# Fitting a nanobody to an AlpA family phage regulatory protein

How can a binder cover exposed hydrophobic side chains while satisfying the charges right beside them? This site on an AlpA family phage regulatory protein from Colwelliaceae poses that problem, mixing leucine, isoleucine and tyrosine with arginine, lysine and glutamate.

Target: MNTYQVKQQPRILRRPEVLELTGWSKSTLYNRIEAQHFIKPISLGLRSIGFVSSEVNAVLNAMIQEKSPEQIKQLVQELINQRTKAA

Starting nanobody: ELQLVESGGGLVQAGGSLTVSCAASGRTSSIYFMGWSRQAPGKERELVAGINNLGGTRYADSVKGRFTISRDNAKNTLYLQMNSLKPEDTAMYYCAAELLGDGPDSDADGFDYWGQGTQVTVSG

The predicted pose of the binder on its target:
Amino acid sequence: MNTYQVKQQPRILRRPEVLELTGWSKSTLYNRIEAQHFIKPISLGLRSIGFVSSEVNAVLNAMIQEKSPEQIKQLVQELINQRTKAA
Amino acid sequence: ELQLVESGGGLVQAGGSLTVSCAASGRTSSIYFMGWSRQAPGKERELVAGINNLGGTRYADSVKGRFTISRDNAKNTLYLQMNSLKPEDTAMYYCAAELLGDGPDSDADGFDYWGQGTQVTVSG
Repeated sequence: MNTYQVKQQPRILRRPEVLELTGWSKSTLYNRIEAQHFIKPISLGLRSIGFVSSEVNAVLNAMIQEKSPEQIKQLVQELINQRTKAA
Repeated sequence: ELQLVESGGGLVQAGGSLTVSCAASGRTSSIYFMGWSRQAPGKERELVAGINNLGGTRYADSVKGRFTISRDNAKNTLYLQMNSLKPEDTAMYYCAAELLGDGPDSDADGFDYWGQGTQVTVSG
């Protein structure tokens, strides 16, 4: 890999995009976030939230791989912990 | 289901102060944005103050400097401190909540849940 690929930028998904990707209702998304079976969003403003694309993809891949609810909770906790280490 | 119950409304003289509160019960975790809207007879509903779960606030121009919104997440309670009250502040005051905050930046409706309202009447 050469130097022009060193910089990666996060991509933000809004709630409608996440609902489209998953086929979930708004209620289902909310309930899964509450149970730590899906990643919680970040604030984008006063009345605005978004989801970090790489984190959404990590959870979706874990679901595709049929990880257990406990394994998904562990993944979600690790993804959130990584947020405070990103610099 | 999330339930919102307002209290603290009443009659107050112009120039006076009043605090209204909103108790949230049921599914109270992860409420992203809460607000106070008011509606006087013959007028459209107006969002007078809002607050997100990070402490960010917004006020309507008509109440800036006079009203203060606050949120006690431990008690699941939203407050509106109203100072320097005027007769034109007379309205039914409604508490409202938005679980995931995905709306536009406008003051348009986007709230998932509403209370039944508490009446504030300013005489003078």

Structures and outcomes alike are computed rather than measured, with each effect judged by comparing how modelled interfaces score. Numbering runs sequentially along each chain and follows no antibody scheme.

At the start, the binder's CDR1 meets a target helix at Y30, N31 and E34, and reaches the target loop carrying L46 and R47. CDR2 also touches target L46, while CDR3 forms salt bridges to target R15, K26 and R47. Every mutant is made from, and compared with, the best nanobody so far, called the incumbent.

## R58S and L100E

What happens when R58S in CDR2 accompanies L100E in CDR3?

The mutant scores far below the incumbent. Binder R58 originally rests against target L46, and binder L100 against target R15 and L29. The mutant cannot be placed reliably, so its contacts are unknown. Shortening one side chain and charging the other may both sacrifice nonpolar packing.

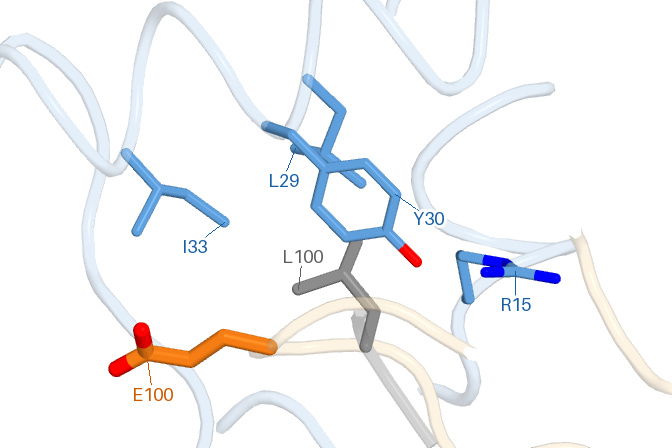
L100E near target R15, L29, Y30 and I33, with the old side chain gray, the new one orange and target residues blue. These views use one predicted model apiece and draw its polar contacts as dashes; only those that persist from model to model count as bonds in the text.

## Y32P and P104S

How does the design fare with Y32P in CDR1 and P104S in CDR3?

The pair is predicted to be deleterious. Binder Y32 lies along target S43 and L46 through I49, hydrogen bonding to S43 and nearby backbone, whereas binder P104 has no consistent partner. No dependable pose emerges, but proline lacks both the aromatic ring and the hydroxyl, a plausible cost.

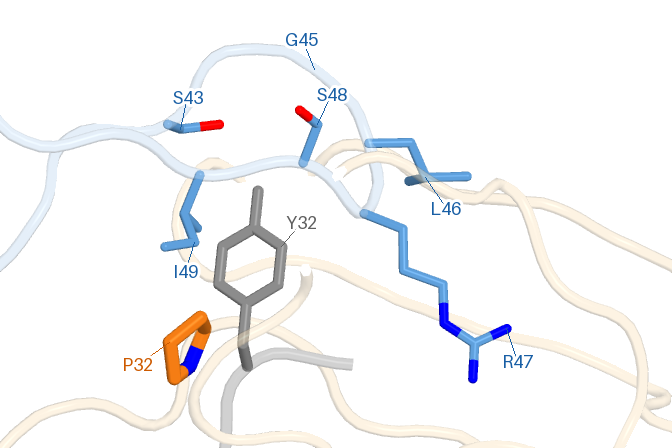
Y32P beside target S43 and G45 through I49.

## L100Y and D112W

What do two new CDR3 aromatics, L100Y and D112W, do?

They are expected to reduce affinity. Tryptophan cannot keep the salt bridge from binder D112 to target K26, and tyrosine needs more room than leucine beside target R15 and L29. Either could matter, and the modelled placement is too uncertain to show new contacts.

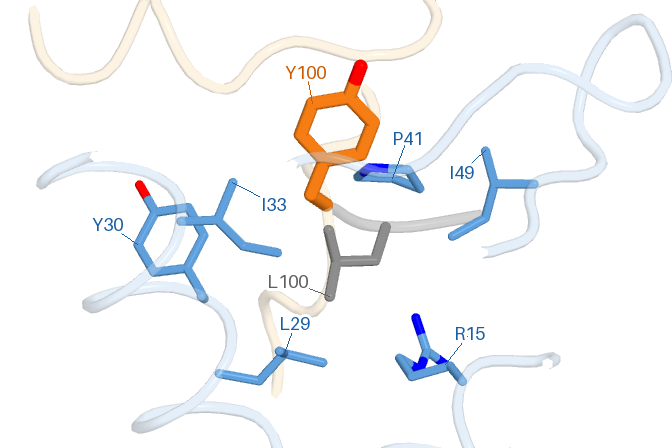
L100Y among target R15, L29, Y30 and I33.

## T57L and G110W

What follows from T57L in CDR2 with G110W in CDR3?

The change is predicted to be neutral, and the starting design stays. Binder position 57 only grazes target L46 with either side chain. Binder W110 gains a backbone hydrogen bond to target R47, but binder R27 and S30 stop packing against target Y30, perhaps cancelling the gain.

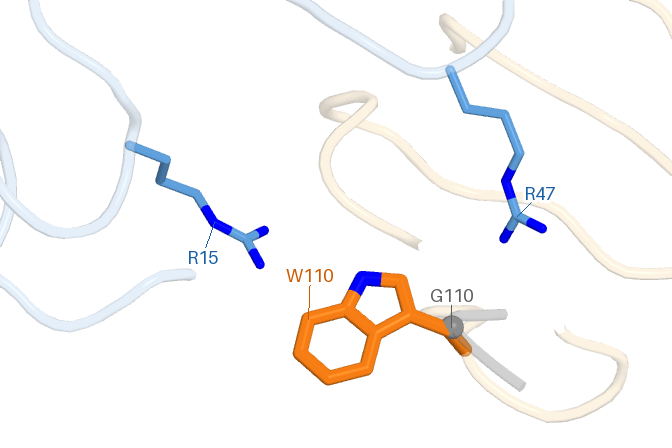
G110W near target R15 and R47.

## F33Y and L99P

How does the model rate F33Y in CDR1 with L99P in CDR3?

This mutant scores far above the incumbent, and both substitutions are carried forward. Their partners are unchanged: binder position 33 lies against target L46 and R47, and position 99 against target Y30.

The gains appear elsewhere. Binder R27 now packs against target N31, while binder D102 contacts target I49 and hydrogen bonds to its backbone. Proline restricts backbone rotation and may hold CDR3 in a useful shape, while tyrosine keeps the ring and adds a polar tip. Neither can be credited alone.

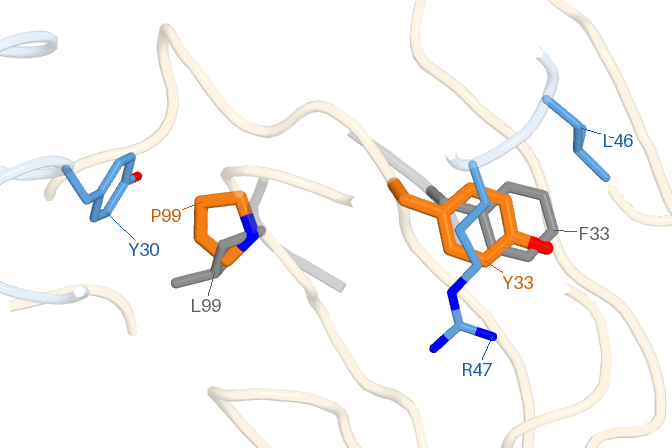
F33Y and L99P with target Y30, L46 and R47.

## R58T and L100F

Where does R58T in CDR2 with L100F in CDR3 rank?

It scores far below the new incumbent. Binder T58 still touches target L46, and binder F100 adds target I33 and I49 to leucine's partners, R15, L29 and Y30. Salt bridges to target R15 appear, but binder D102 loses its bonds to the backbone of target R47 and I49. The larger ring may displace the neighboring stretch of CDR3.

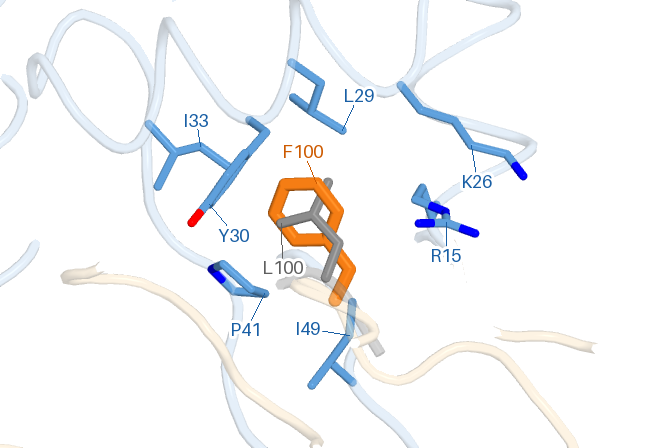
L100F among target R15, L29, Y30, I33 and I49.

## Y33F and P99R

What if Y33F reverts the CDR1 tyrosine while P99R puts arginine in CDR3?

By the model, binding becomes much less likely. Both positions keep their partners, yet binder R27 loses contacts with target Y30 and N31. Despite some new CDR3 contacts, the loops may sit less well against the helix.

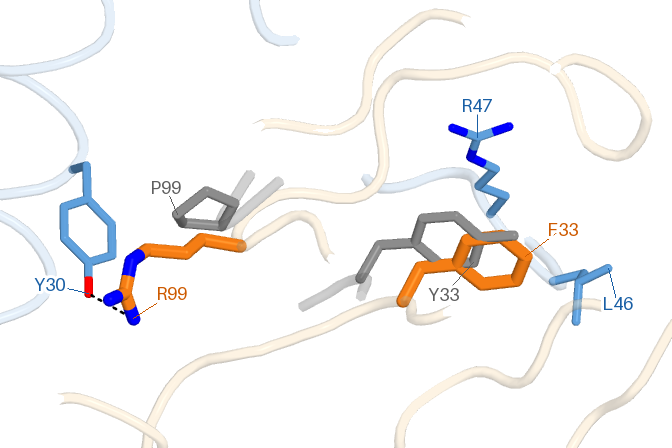
Y33F and P99R with target Y30, L46 and R47.

## R27K and G103L

What is the effect of R27K in CDR1 with G103L in CDR3?

The pair is predicted to be strongly deleterious. Binder K27 still reaches target Y30, N31 and E34, and binder L103, like glycine, only brushes target R47. Binder F111 loses its packing against that arginine, but these modest changes do not readily explain so large a drop.

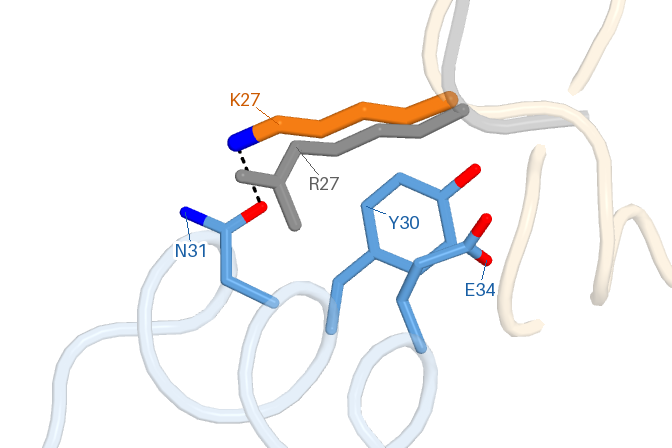
R27K beside target Y30, N31 and E34.

## Y33E and F111W

How do Y33E in CDR1 and F111W in CDR3 fare together?

They are expected to reduce affinity sharply, and the model settles on no reliable arrangement. In the incumbent both rings press against target R47, with binder Y33 also covering target L46. Glutamate could in principle pair with arginine, but it offers little packing surface, and tryptophan may be too bulky.

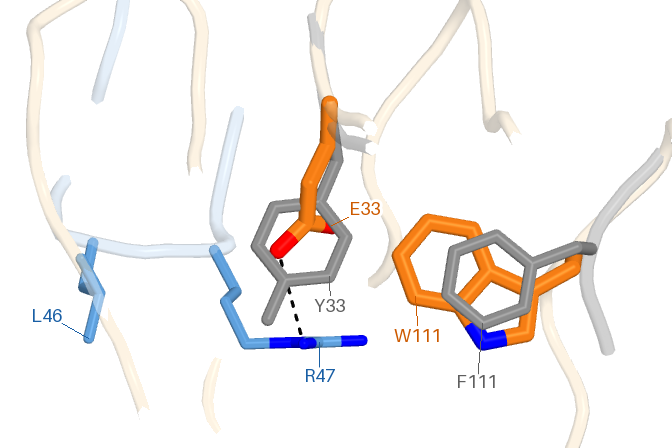
Y33E and F111W near target L46 and R47.

## Y32P and Y33F

What happens when Y32P and Y33F replace adjacent CDR1 tyrosines?

The result scores far below the incumbent, with no trustworthy pose. Phenylalanine retains a ring suited to target L46 and R47, but proline cannot reproduce the hydrogen bonds from binder Y32 to target S43, G45 and L46. Both mutants containing Y32P lose ground, which implicates it without isolating it.

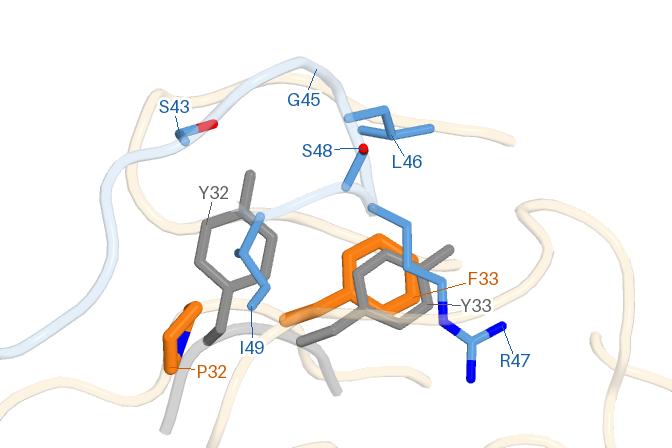
Y32P and Y33F beside target S43 and G45 through I49.

## L100I and D112K

What comes of an isomer swap, L100I, and a charge reversal, D112K, in CDR3?

The combination is predicted to be highly deleterious. Binder I100 keeps leucine's partners and adds a backbone hydrogen bond to target R15. Binder K112 trades the salt bridge with target K26 for a hydrogen bond to target S27. Repulsion between the lysines is plausible, though isoleucine's different branching may contribute.

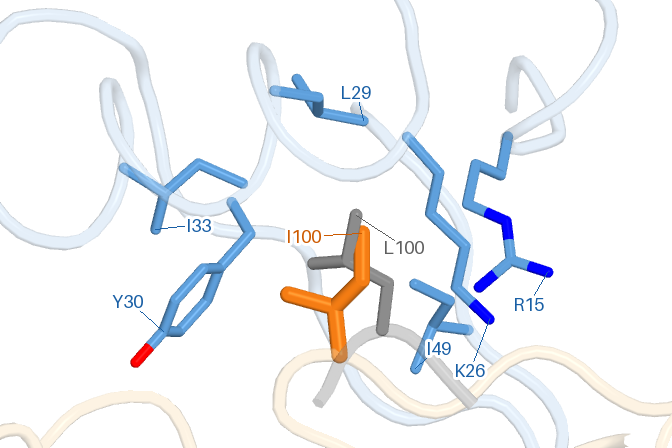
L100I among target R15, K26, L29 and Y30.

## G103S

What does G103S in CDR3 do by itself?

It is expected to enhance affinity, and this mutant becomes the incumbent. Serine, like glycine, makes only glancing contact with target R47, so the contacts do not explain the gain. One possibility is that serine limits the loop's flexibility without the bulk of the leucine tried earlier.

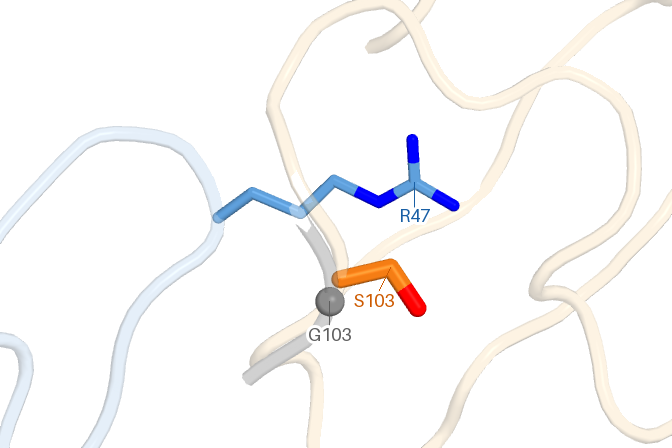
G103S near target R47.

## P99D

How does the design respond to P99D in CDR3?

It becomes far less likely to bind, by the model. Aspartate still touches target Y30, but binder L100 no longer does. Binder T28 also loses its backbone bond to target E34, and binder Y32 its packing against target L46. Such scattered losses suggest that proline helps organize the wider interface.

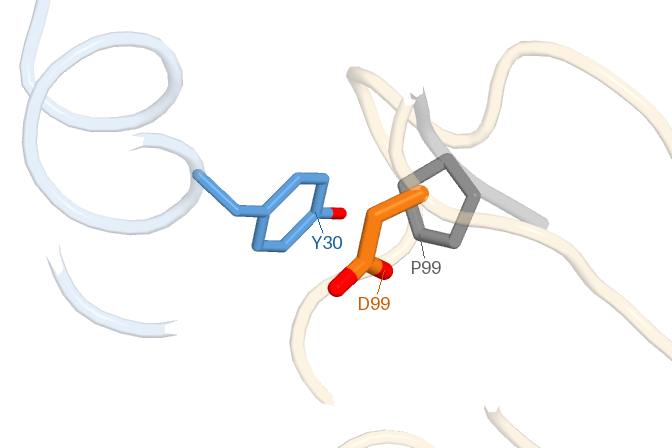
P99D beside target Y30.

## L100Q

What results when L100Q places an amide in CDR3?

The substitution is predicted to be strongly deleterious. Glutamine lies against target Y30 and I33, giving up leucine's packing with target R15 and L29, while binder D102 lets go of target I49. New polar contacts to target R15 and R47 apparently cannot replace a well-fitted hydrophobic side chain.

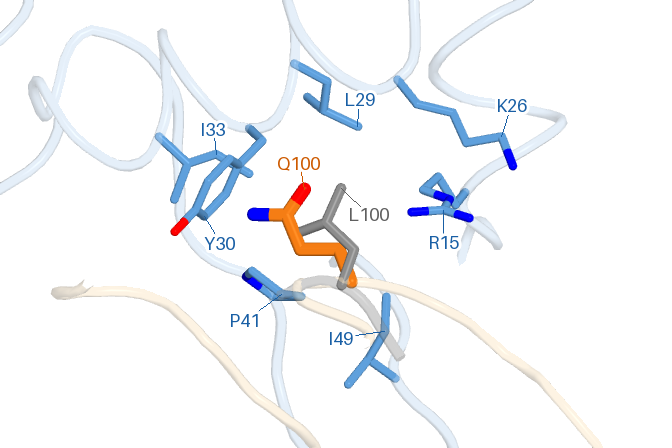
L100Q among target R15, L29, Y30 and I33.

## L100F

How does L100F in CDR3 fare on its own?

It scores below the incumbent. The ring keeps target Y30 and reaches I33, P41 and I49, but leaves R15 and L29. Binder T28, Y32 and G101 each lose a hydrogen bond. Since phenylalanine is also hydrophobic, leucine's size and shape seem to matter.

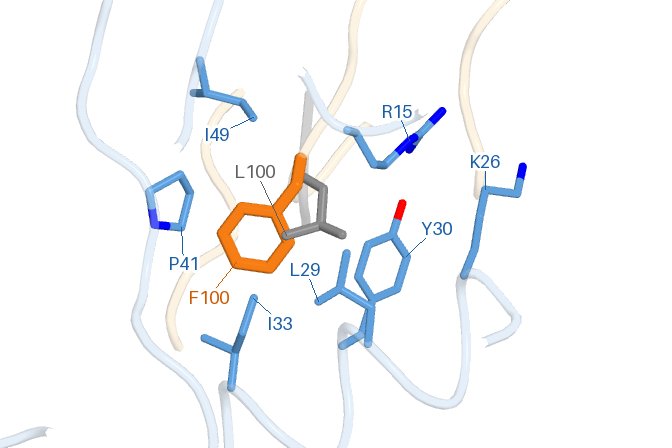
L100F among target Y30, I33, P41 and I49.

## D107Q and F111W

What do D107Q and F111W do together in CDR3?

They are expected to reduce affinity greatly. Binder position 107 keeps its backbone bond to target R47, and position 111 still lies against that arginine. However, binder D109 replaces D105 as a backbone partner of the arginine, and binder D102 loses its hydrogen bond to target I49. The loop may be rearranging in response to either substitution.

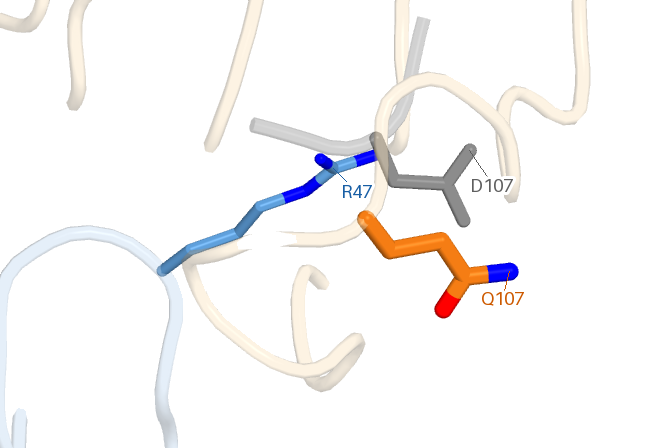
D107Q beside target R47.

## R27G and G101Q

What if R27G introduces a glycine in CDR1 while G101Q removes one from CDR3?

The model finds this mutant less likely to bind. Binder G27 keeps its backbone bond to target Y30 but has no side chain to cover N31 and E34. Binder position 101 exchanges a backbone bond to target R15 for packing against R47. Binder Y32 shifts from target S43 and G45 toward P41, possibly a poorer seat.

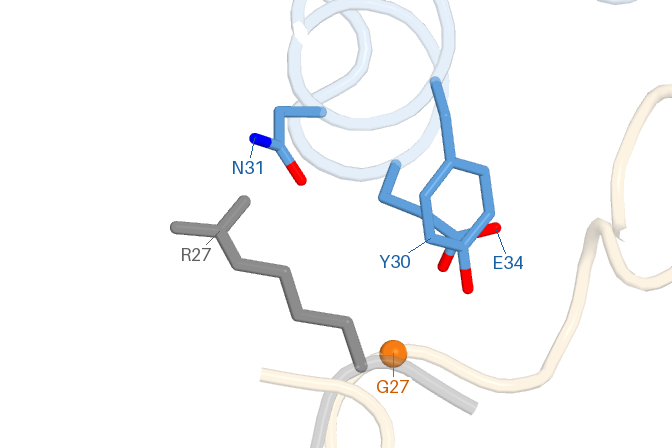
R27G beside target Y30, N31 and E34.

## S30F and E98D

How does S30F in CDR1 with E98D in CDR3 compare?

It scores about level with the incumbent and is not kept. Binder D98 preserves the salt bridge to target R47. Binder F30 gives up serine's side-chain bond to target E34 and reaches target I33, K40 and P41. Hydrogen bonds come and go elsewhere, and the changes may simply balance.

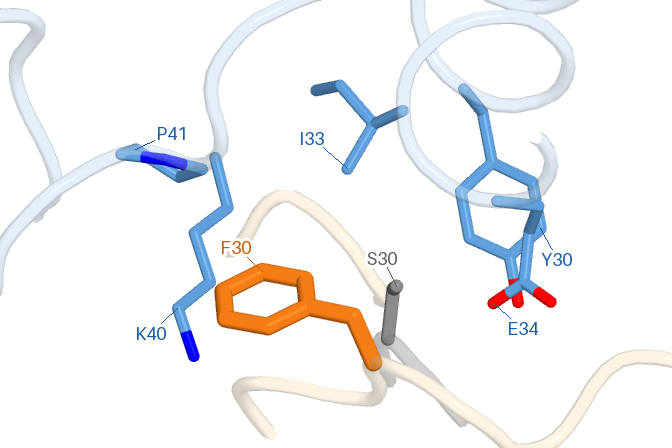
S30F among target Y30, I33, E34, K40 and P41.

## What this target wants from a binder

The best design carries F33Y, L99P and G103S. It scores far above the start, and its predicted interface is moderately confident.

Final nanobody: ELQLVESGGGLVQAGGSLTVSCAASGRTSSIYYMGWSRQAPGKERELVAGINNLGGTRYADSVKGRFTISRDNAKNTLYLQMNSLKPEDTAMYYCAAEPLGDSPDSDADGFDYWGQGTQVTVSG

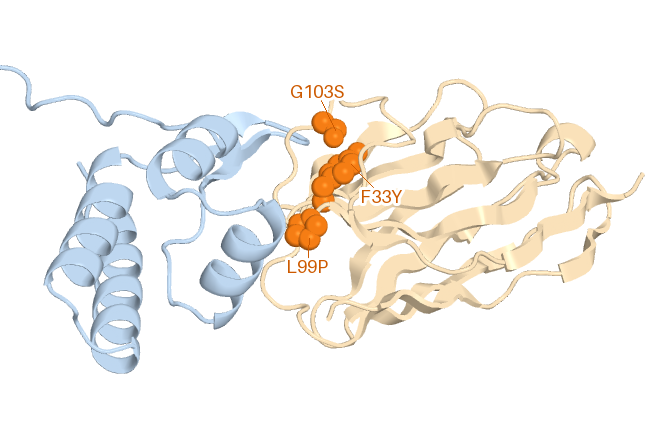
The final complex, with the target pale blue, the binder pale orange and side chains that differ from the start as orange spheres.

Around target L46 and R47, the predictions favor aromatic packing edged with polar groups. The binder supplies tyrosines at 32 and 33, phenylalanine at 111 and an acid at 98, where either length appears tolerable. CDR3 backbone groups also hydrogen bond to target R47, and binder D102 ties the loop to target R14 and I49.

Against the target helices, the predictions favor proline at binder position 99 and leucine at 100, both supported by single substitutions, as is serine at 103 on the edge of the interface. Keeping binder R27 against target N31 and E34, R58 against target L46, and D112 opposite target K26 also looks preferable, though that evidence comes only from paired changes.

The predictions disfavor aspartate at binder position 99 and polar or aromatic replacements at 100. Less directly, they argue against proline at 32, glutamate at 33, tryptophan at 111 and a positive charge at 112. Extra contacts alone are a poor guide here, since the substitutions carried forward all keep their existing partners, while several mutants that reach new ones disturb their neighbors and score lower.